Substitutions in a nanobody against a Mesorhizobium DUF6894 protein

The target was a DUF6894 domain-containing protein from Mesorhizobium.

Target sequence: MPVFFFDIQDGKTRSPDTEGTEYLGIAEAQADAIRMLVAIAQDEWHDGVKSALAVQVYDDKHRPVVAAKIDCAVTVYDGPLRAN

Starting nanobody, numbered sequentially along the chain: EVQLLESGGGEVQPGGSLRLSCAASGFIFRIKAVSWYRQAPGKQREWVSTIDFAGTTYYAESVKGRFTISRDNAKNTLYLQMSSLRAEDTAVYYCAKAKKNVRPSLYSGSGKLYWGQGTLVTVKP

A model of the two together, with the target as the first chain:
Amino acid sequence: MPVFFFDIQDGKTRSPDTEGTEYLGIAEAQADAIRMLVAIAQDEWHDGVKSALAVQVYDDKHRPVVAAKIDCAVTVYDGPLRAN
Amino acid sequence: EVQLLESGGGEVQPGGSLRLSCAASGFIFRIKAVSWYRQAPGKQREWVSTIDFAGTTYYAESVKGRFTISRDNAKNTLYLQMSSLRAEDTAVYYCAKAKKNVRPSLYSGSGKLYWGQGTLVTVKP
């Protein structure tokens, strides 16, 4: 079964995947890449907005095959009493 | 390099409880499925439970309702809460990471497993 590697970029931190995971094909690896981004964002963004979260998926010949990212942007509008 | 360090084993009376821990390093724990296996004396190693990176859990029929797998991604730690322990649960318990995908049909397939040293659980007669 083909092996894919998931390099995670979380703000300034890059976490390269040196172990890889076997999948039936690229479609299944892509689905898991998306699930990874959502799961990490849920865990880490509930305390506030973080930088963009991204994954680069490589095959076993080190070729990039999927890129995905998730962004969250927040605008806080100034109110009449501007609480601090 | 991959390291898996199990702890929490010991002796317990039938019906008792134990919590096993596994400290993981050398890989991105947050995005990998991780599992517990056990091996009783003279028997083949058998799959016990798996938790995927999204928190979905799977159990062998023999432990359903008695064992609970969990993970703490901030601490890179896998847990197994065992309750209602029986004599047949006596085994060395191993934390494991496999190269196969996260769906647990059988983790003893063609992929290599990385294991810890194991922790002994003895349920006294």
């Amino acid at each position: 079964m083909p092996v894919f590697f998931f390099d995670i970029q979380d703000g300034k931190t890059r976490s390269p995947d040196t172990e890889g995971t076997e999948y039936l094909g690229i479609a299944e690896a892509q689905a898991d890449a998306i699930r990874m981004l959502v799961a990490i964002a849920q865990d880490e963004w509930h305390d506030g907005v973080k930088s963009a979260l991204a994954v680069q998926v490589y095959d076993d010949k080190h070729r990039p095959v999927v890129a995905a990212k998730i962004d969250c942007a927040v605008t806080v509008y100034d109110g009449p009493l501007r609480a601090n | 390099e991959v390291q898996l360090l199990e702890s929490g084993g010991g002796e317990v009376q039938p019906g008792g409880s134990l919590r096993l821990s596994c400290a993981a390093s050398g890989f991105i724990f947050r995005i990998k499925a991780v599992s517990w296996y056990r091996q009783a004396p003279g028997k083949q190693r058998e799959w016990v439970s798996t938790i995927d990176f999204a928190g979905t859990t799977y159990y062998a029929e023999s432990v359903k309702g008695r064992f609970t797998i969990s993970r703490d991604n901030a601490k890179n730690t896998l847990y197994l809460q065992m309750s209602s322990l029986r004599a047949e649960d006596t085994a060395v318990y191993y934390c494991a990471k496999a190269k196969k995908n996260v769906r647990p049909s059988l983790y003893s397939g063609s992929g290599k497993l990385y294991w810890g040293q194991g922790t002994l659980v003895t349920v006294k007669p």

All structures and effects described here were computed by a prediction model rather than measured, and real binding may differ.

Step 1. The substitution G26->D placed an aspartate in the binder's CDR1, where the glycine had made no lasting contact with the target. As far as predicted binding went, it was detrimental. The model could not place the variant reliably, so no contacts explained the loss, although glycine may have allowed a loop shape less accessible to aspartate. The starting design remained the incumbent, the best variant so far.

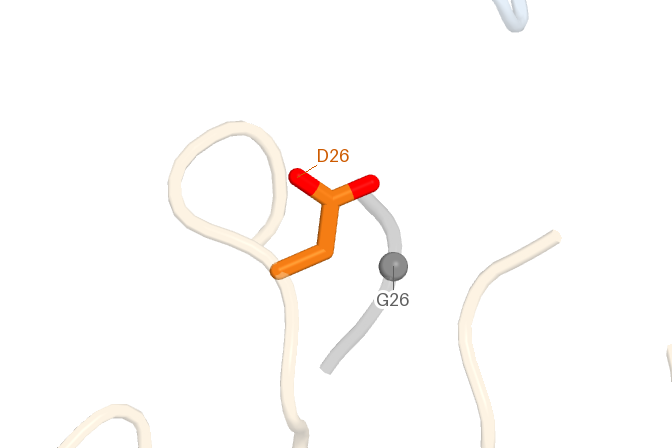
G26->D, with the variant laid onto the earlier pose, the old residue gray and the new one orange; target residues, blue in close-ups, are too distant to be drawn here. Only one of the repeated predictions is pictured each time, with dashes for its possible hydrogen bonds; the text counts only contacts that most of the models share.

Step 2. In CDR3, S110->D replaced a serine that only grazed target E22. Its computed effect on binding was unfavorable, and the incumbent stood. No dependable pose emerged, but a new carboxylate near that of target E22 could plausibly have been repelled.

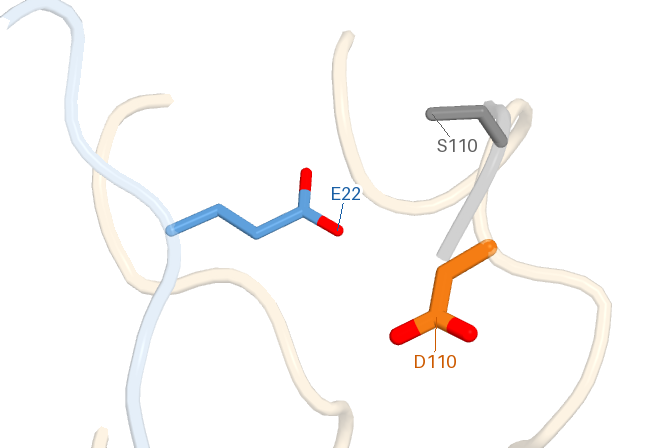
S110->D beside target E22.

Step 3. K32->N replaced a CDR1 lysine that formed a salt bridge with target D17 and hydrogen bonds with target T21 and the backbone of G20. Per the model, this probably lowered affinity, and it was not kept. The variant's placement was uncertain. Asparagine can form hydrogen bonds, but it presumably lacked the reach and positive charge needed to engage this acidic target loop.

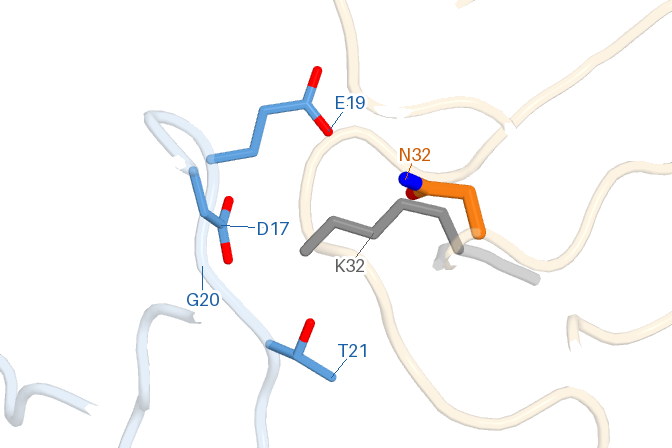
K32->N with target D17, E19, G20 and T21.

Step 4. I28->L exchanged one aliphatic isomer for another in CDR1, where the isoleucine lay against target S15 and D17. With leucine introduced, predicted affinity rose, and the variant became the incumbent. The leucine retained both contacts and added target P16, while binder I31 now rested on target D17. Moving the branch point one carbon outward apparently improved the fit without changing size or charge.

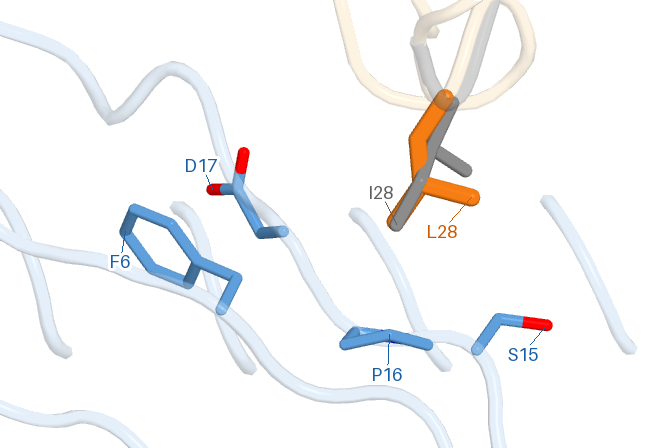
I28->L with target F6, S15, P16 and D17.

Step 5. I31->K put a charge at a CDR1 position whose isoleucine touched target I8, D17 and M36. This substitution in the binder greatly weakened modelled binding and was set aside. No convincing complex was obtained. Although target D17 offered a possible ionic partner, I8 and M36 form a nonpolar patch, where stripping water from a lysine would probably be costly.

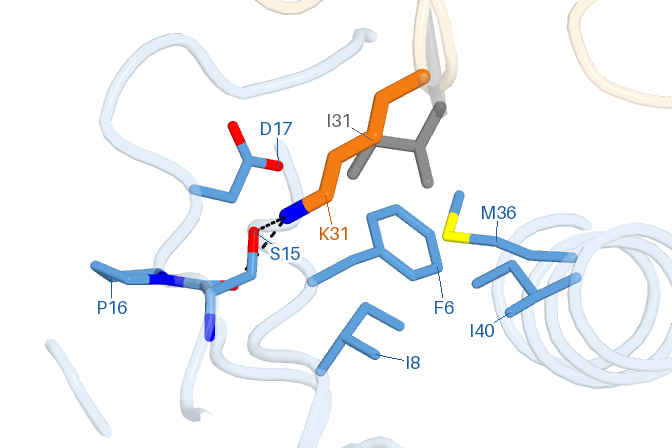
I31->K among target residues including I8, D17, M36 and I40.

Step 6. A54->I enlarged a CDR2 alanine that just brushed target R35. The prediction was essentially no change in binding, so the incumbent kept its alanine. The isoleucine pressed against target R35, but binder D52 lost its salt bridge to that arginine and binder I31 lost contact with target I8. The gain and the losses seem to have cancelled.

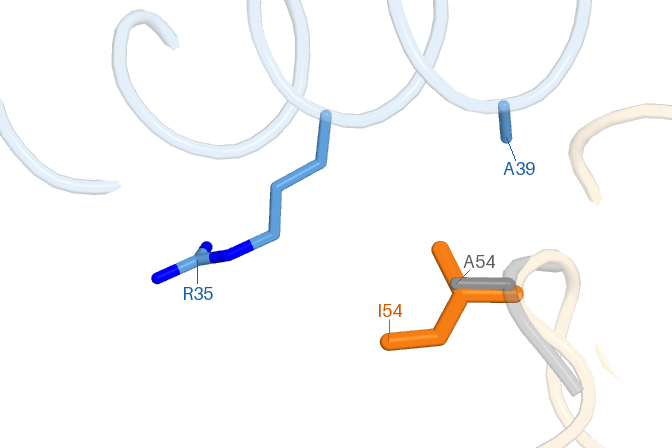
A54->I with target R35 and A39.

Step 7. L28->K replaced the binder leucine lying along target S15, P16 and D17. For binding to the target, the substitution was predicted to be detrimental, and leucine was retained. The lysine touched S15 and hydrogen-bonded to it but left the other two residues, and binder I31 parted from target I8. An exposed hydrogen bond, which must compete with water, probably could not repay the lost packing.

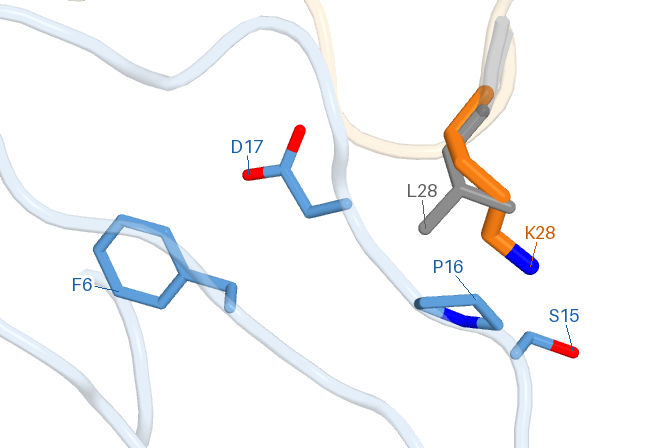
L28->K with target F6, S15, P16 and D17.

Step 8. L28->T and D52->Y were made together. The binder's leucine had covered target S15, P16 and D17, and its CDR2 aspartate had formed a salt bridge with target R35. Their joint effect on computed binding was strongly detrimental, leaving the incumbent in place. The model found no trustworthy arrangement of the two proteins. Threonine offers less nonpolar surface and tyrosine cannot form a salt bridge, so either or both could have been responsible.

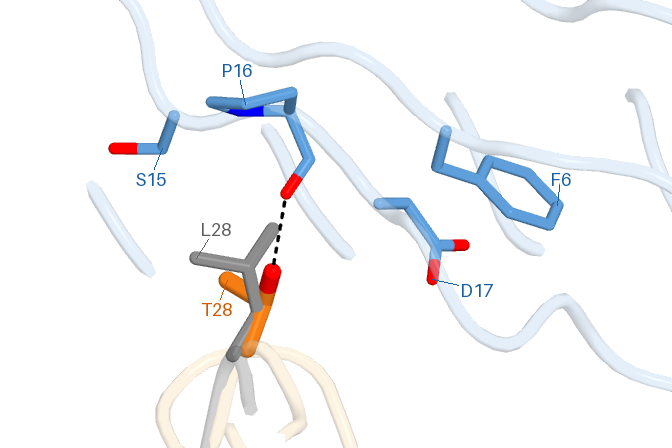
L28->T with target F6, S15, P16 and D17.

Step 9. I31->V trimmed one carbon from the binder side chain that met target I8, D17 and M36. According to the model, affinity probably dropped, and isoleucine stayed. Valine still touched target I8 and M36 but no longer reached D17. The penalty was milder than with lysine, which suggested that valine had suitable chemistry but filled the space incompletely.

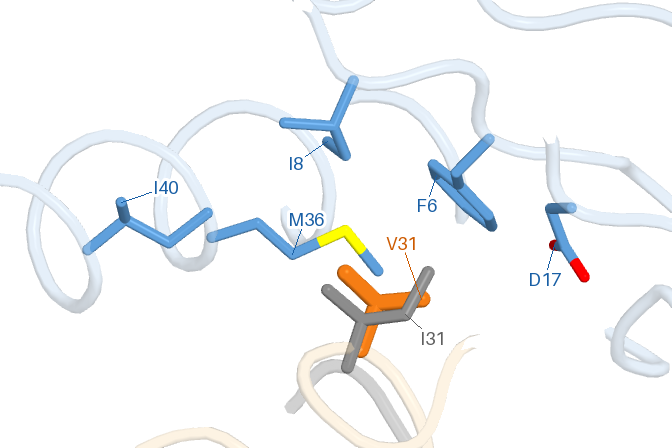
I31->V with target F6, I8, D17, M36 and I40.

Step 10. L28->G removed the binder side chain resting on target S15, P16 and D17. With glycine in place, expected affinity fell, and the incumbent was unchanged. The position lost all persistent contact, and binder I31 again separated from target I8, as it had with L28->K. The leucine may therefore have helped to position its CDR1 neighbor as well as supplying contacts of its own.

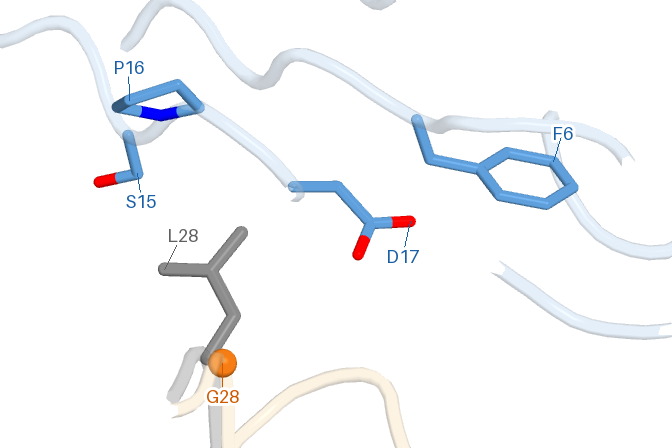
L28->G with target F6, S15, P16 and D17.

Step 11. N101->G removed a CDR3 side chain that leaned on target T21. This change to the binder strengthened predicted binding and was carried forward. The glycine formed backbone-to-backbone hydrogen bonds with target E19 and E22. Binder K100 came to rest on target E19, binder R103 met target M1, and binder N73 gained a hydrogen bond to target D43, although binder Y114 lost its bond to target E19. Being small and flexible, glycine probably let the main chain of CDR3 approach the target loop closely enough to pair with it.

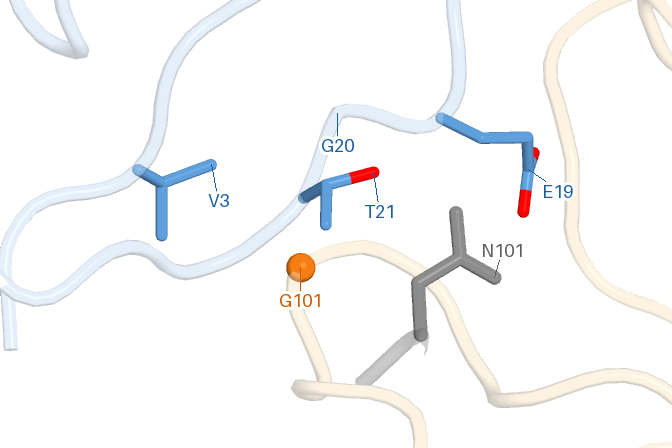
N101->G with target V3, E19, G20 and T21, the old binder laid onto the new pose.

Step 12. K99->A and L113->D altered two CDR3 positions. In the incumbent, the lysine only skimmed target E19, and the leucine had no regular partner on the target. The result was a better binder by prediction, and it became the incumbent. Neither new residue made a stable contact, but binder G101 gained a backbone hydrogen bond with target G20. The benefit was perhaps indirect, arising from loop shape, and could not be assigned to either substitution alone.

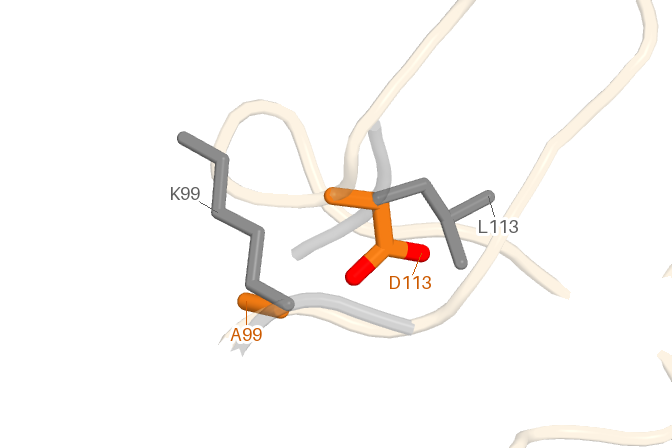
K99->A and L113->D, with no target residue near enough to be drawn.

Step 13. R30->M in CDR1 was paired with F53->I in CDR2. The arginine had formed a salt bridge with target D43, hydrogen-bonded to the backbone of A39, and lain against A39 and I40, while the phenylalanine had covered target D32, R35 and M36. In terms of modelled binding, the pair was severely detrimental and was not adopted. The variant could not be positioned with confidence. Methionine lacks arginine's charge and isoleucine lacks the broad aromatic face, so the hold on this target helix may have loosened at either position or both.

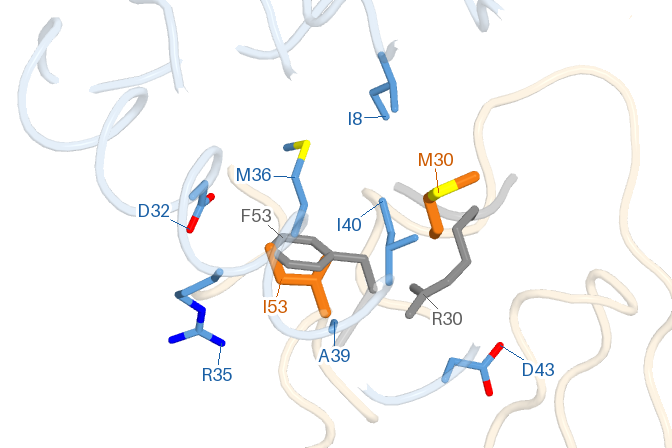
R30->M and F53->I with target I8, D32, R35, M36, A39, I40 and D43.

Step 14. R30->F replaced the same binder arginine, the partner of target A39, I40 and D43, while P104->T replaced a CDR3 proline in glancing contact with target T21. The predicted effect on binding was very unfavorable, and the incumbent stood. The phenylalanine lay against target I8 and I40 without arginine's polar bonds, and the threonine made no sustained contact. Binder K32 switched its salt bridge from target D17 to E19, and binder R103 reached target Y23, while binder I31 and K97 lost their packing against target I8 and E19, respectively. Losing the arginine was a plausible cause here and in step 13, but it was never tested alone.

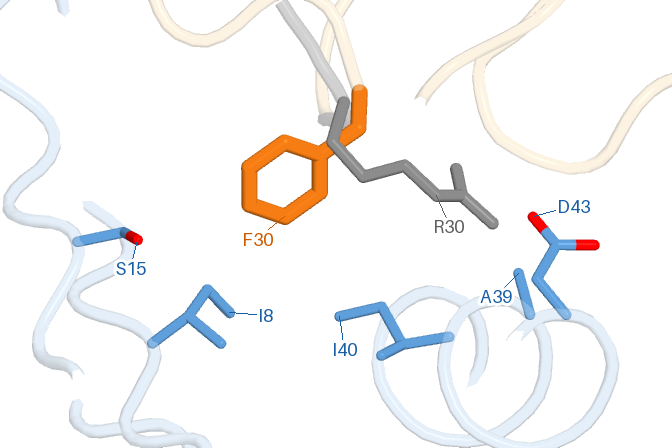
R30->F with target I8, S15, A39, I40 and D43.

Step 15. A54->V enlarged the binder alanine that lightly touched target R35 and A39, and G101->N restored asparagine where the binder's backbone bonded to target E19 and G20. Per the model, the pair probably reduced affinity, and neither was kept. The valine found no steady partner. The asparagine touched target T21 and Y23 and hydrogen-bonded to D32, but the glycine's backbone bonds were gone. Among other shifts, binder A99 paired with the backbone of target E22, and binder D52 lost its salt bridge to target R35. Steps 6 and 11 pointed to position 101 as the likelier cause, without excluding the valine.

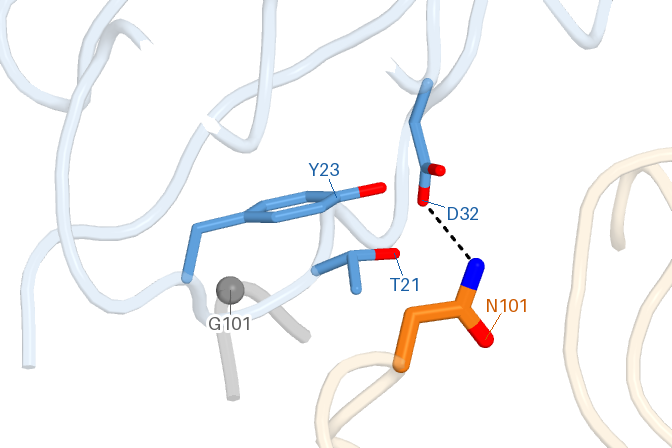
G101->N with target T21, Y23 and D32, the old binder laid onto the new pose.

Step 16. K100->S and G101->V changed adjacent CDR3 residues, a lysine lying on target E19 and the glycine bonded to the backbone of target E19 and G20. With both introduced, computed affinity fell sharply, so the incumbent was retained. The serine merely grazed target M1, T21 and E22, and the valine sat against target Y23 without the backbone bonds. Binder V2 and A99 gained contacts, but binder K97 lost its salt bridge to target E19 and binder R30 left target I40. A branched side chain probably hindered the close approach of the two backbones, though shortening the lysine may also have mattered.

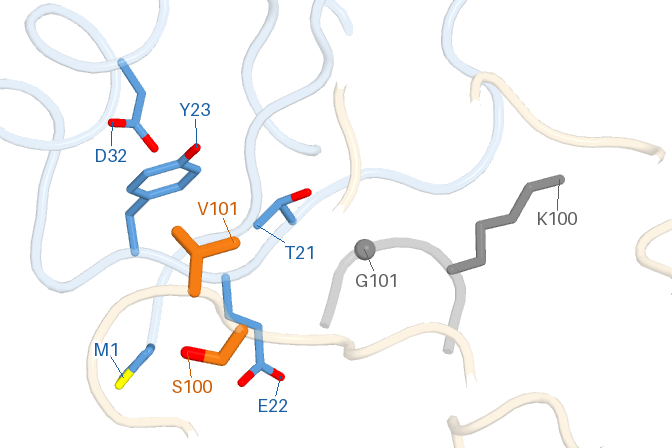
K100->S and G101->V with target M1, T21, E22, Y23 and D32, the old binder laid onto the new pose.

Step 17. A98->I added bulk at a CDR3 position with no consistent target contact. This substitution in the binder weakened predicted binding and was dropped. The isoleucine did not engage the target either. Binder V2 and L28 picked up contacts with target E19 and P16, respectively, but binder K32 lost its hydrogen bond to target G20, and target E19 lost both its salt bridge with binder K97 and its packing with binder K100. The larger side chain may have displaced neighbors that held the target loop.

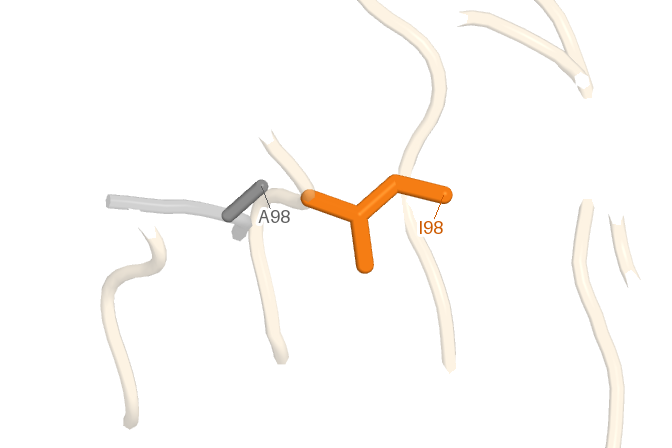
A98->I, with no target residue near enough to be drawn.

Step 18. I31->M put an unbranched side chain in place of the binder isoleucine that contacted target I8, D17 and M36. The prediction was a much worse binder, and isoleucine was kept. Methionine touched target I8 and M36 but not D17. Binder K32 gained packing against target E19 as binder K97 lost it, and binder R103 met target T21 and Y23. These contacts did not explain why methionine fared worse than valine, though its length and flexibility may have suited the site poorly.

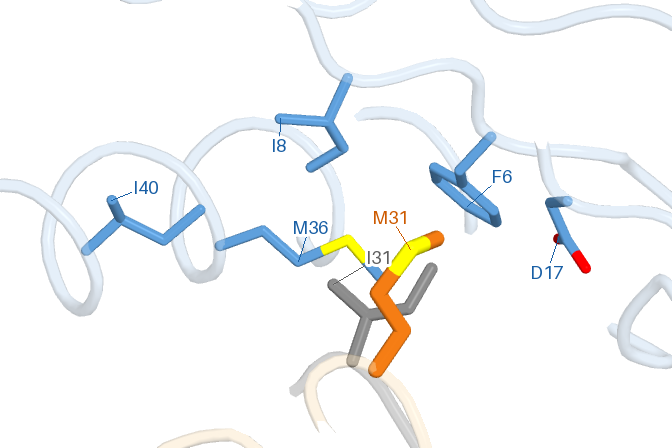
I31->M with target F6, I8, D17, M36 and I40.

The highest-ranked variant was the incumbent from step 12, carrying I28->L, K99->A, N101->G and L113->D. It was predicted to bind far better than the starting design, with moderate confidence in the modelled interface.

Final sequence: EVQLLESGGGEVQPGGSLRLSCAASGFLFRIKAVSWYRQAPGKQREWVSTIDFAGTTYYAESVKGRFTISRDNAKNTLYLQMSSLRAEDTAVYYCAKAAKGVRPSLYSGSGKDYWGQGTLVTVKP

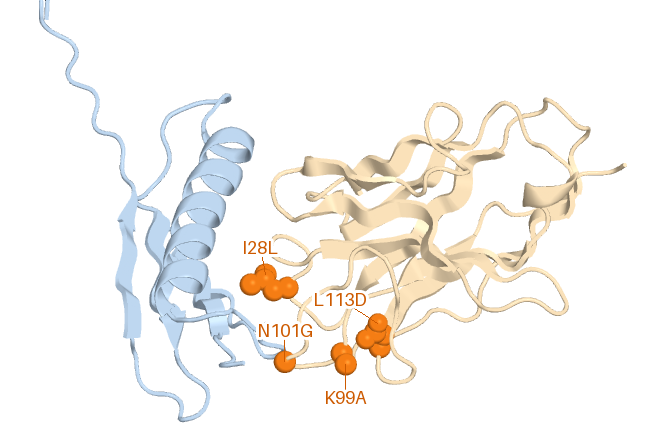
The whole final complex, with the target pale blue, the binder pale orange and the side chains that differ from the start as orange spheres.

The predictions favored a binder that held both the target's acidic loop and its neighboring helix. On the loop, this meant a long, positive side chain at binder position 32, where lysine bonded to target D17, G20 and T21, supported by binder K97 and K100 on target E19. It also meant glycine at binder position 101, whose backbone could pair with the target's. On the helix, the best design kept binder R30 opposite target D43, binder D52 opposite target R35, and the aromatic binder F53 across target D32, R35 and M36, although these three binder residues were only ever changed in double substitutions.

Nonpolar contacts were sensitive to shape, with leucine preferred at binder position 28 and isoleucine at 31, and binder A99 and D113 were favored as a pair despite making no steady contact. The predictions argued against lysine or smaller residues at binder positions 28 and 31, methionine at 31, aspartate at 26 or 110, and added bulk at 98 or 101. They also gave no reward for extra packing at binder position 54 when it came with the loss of a neighboring salt bridge.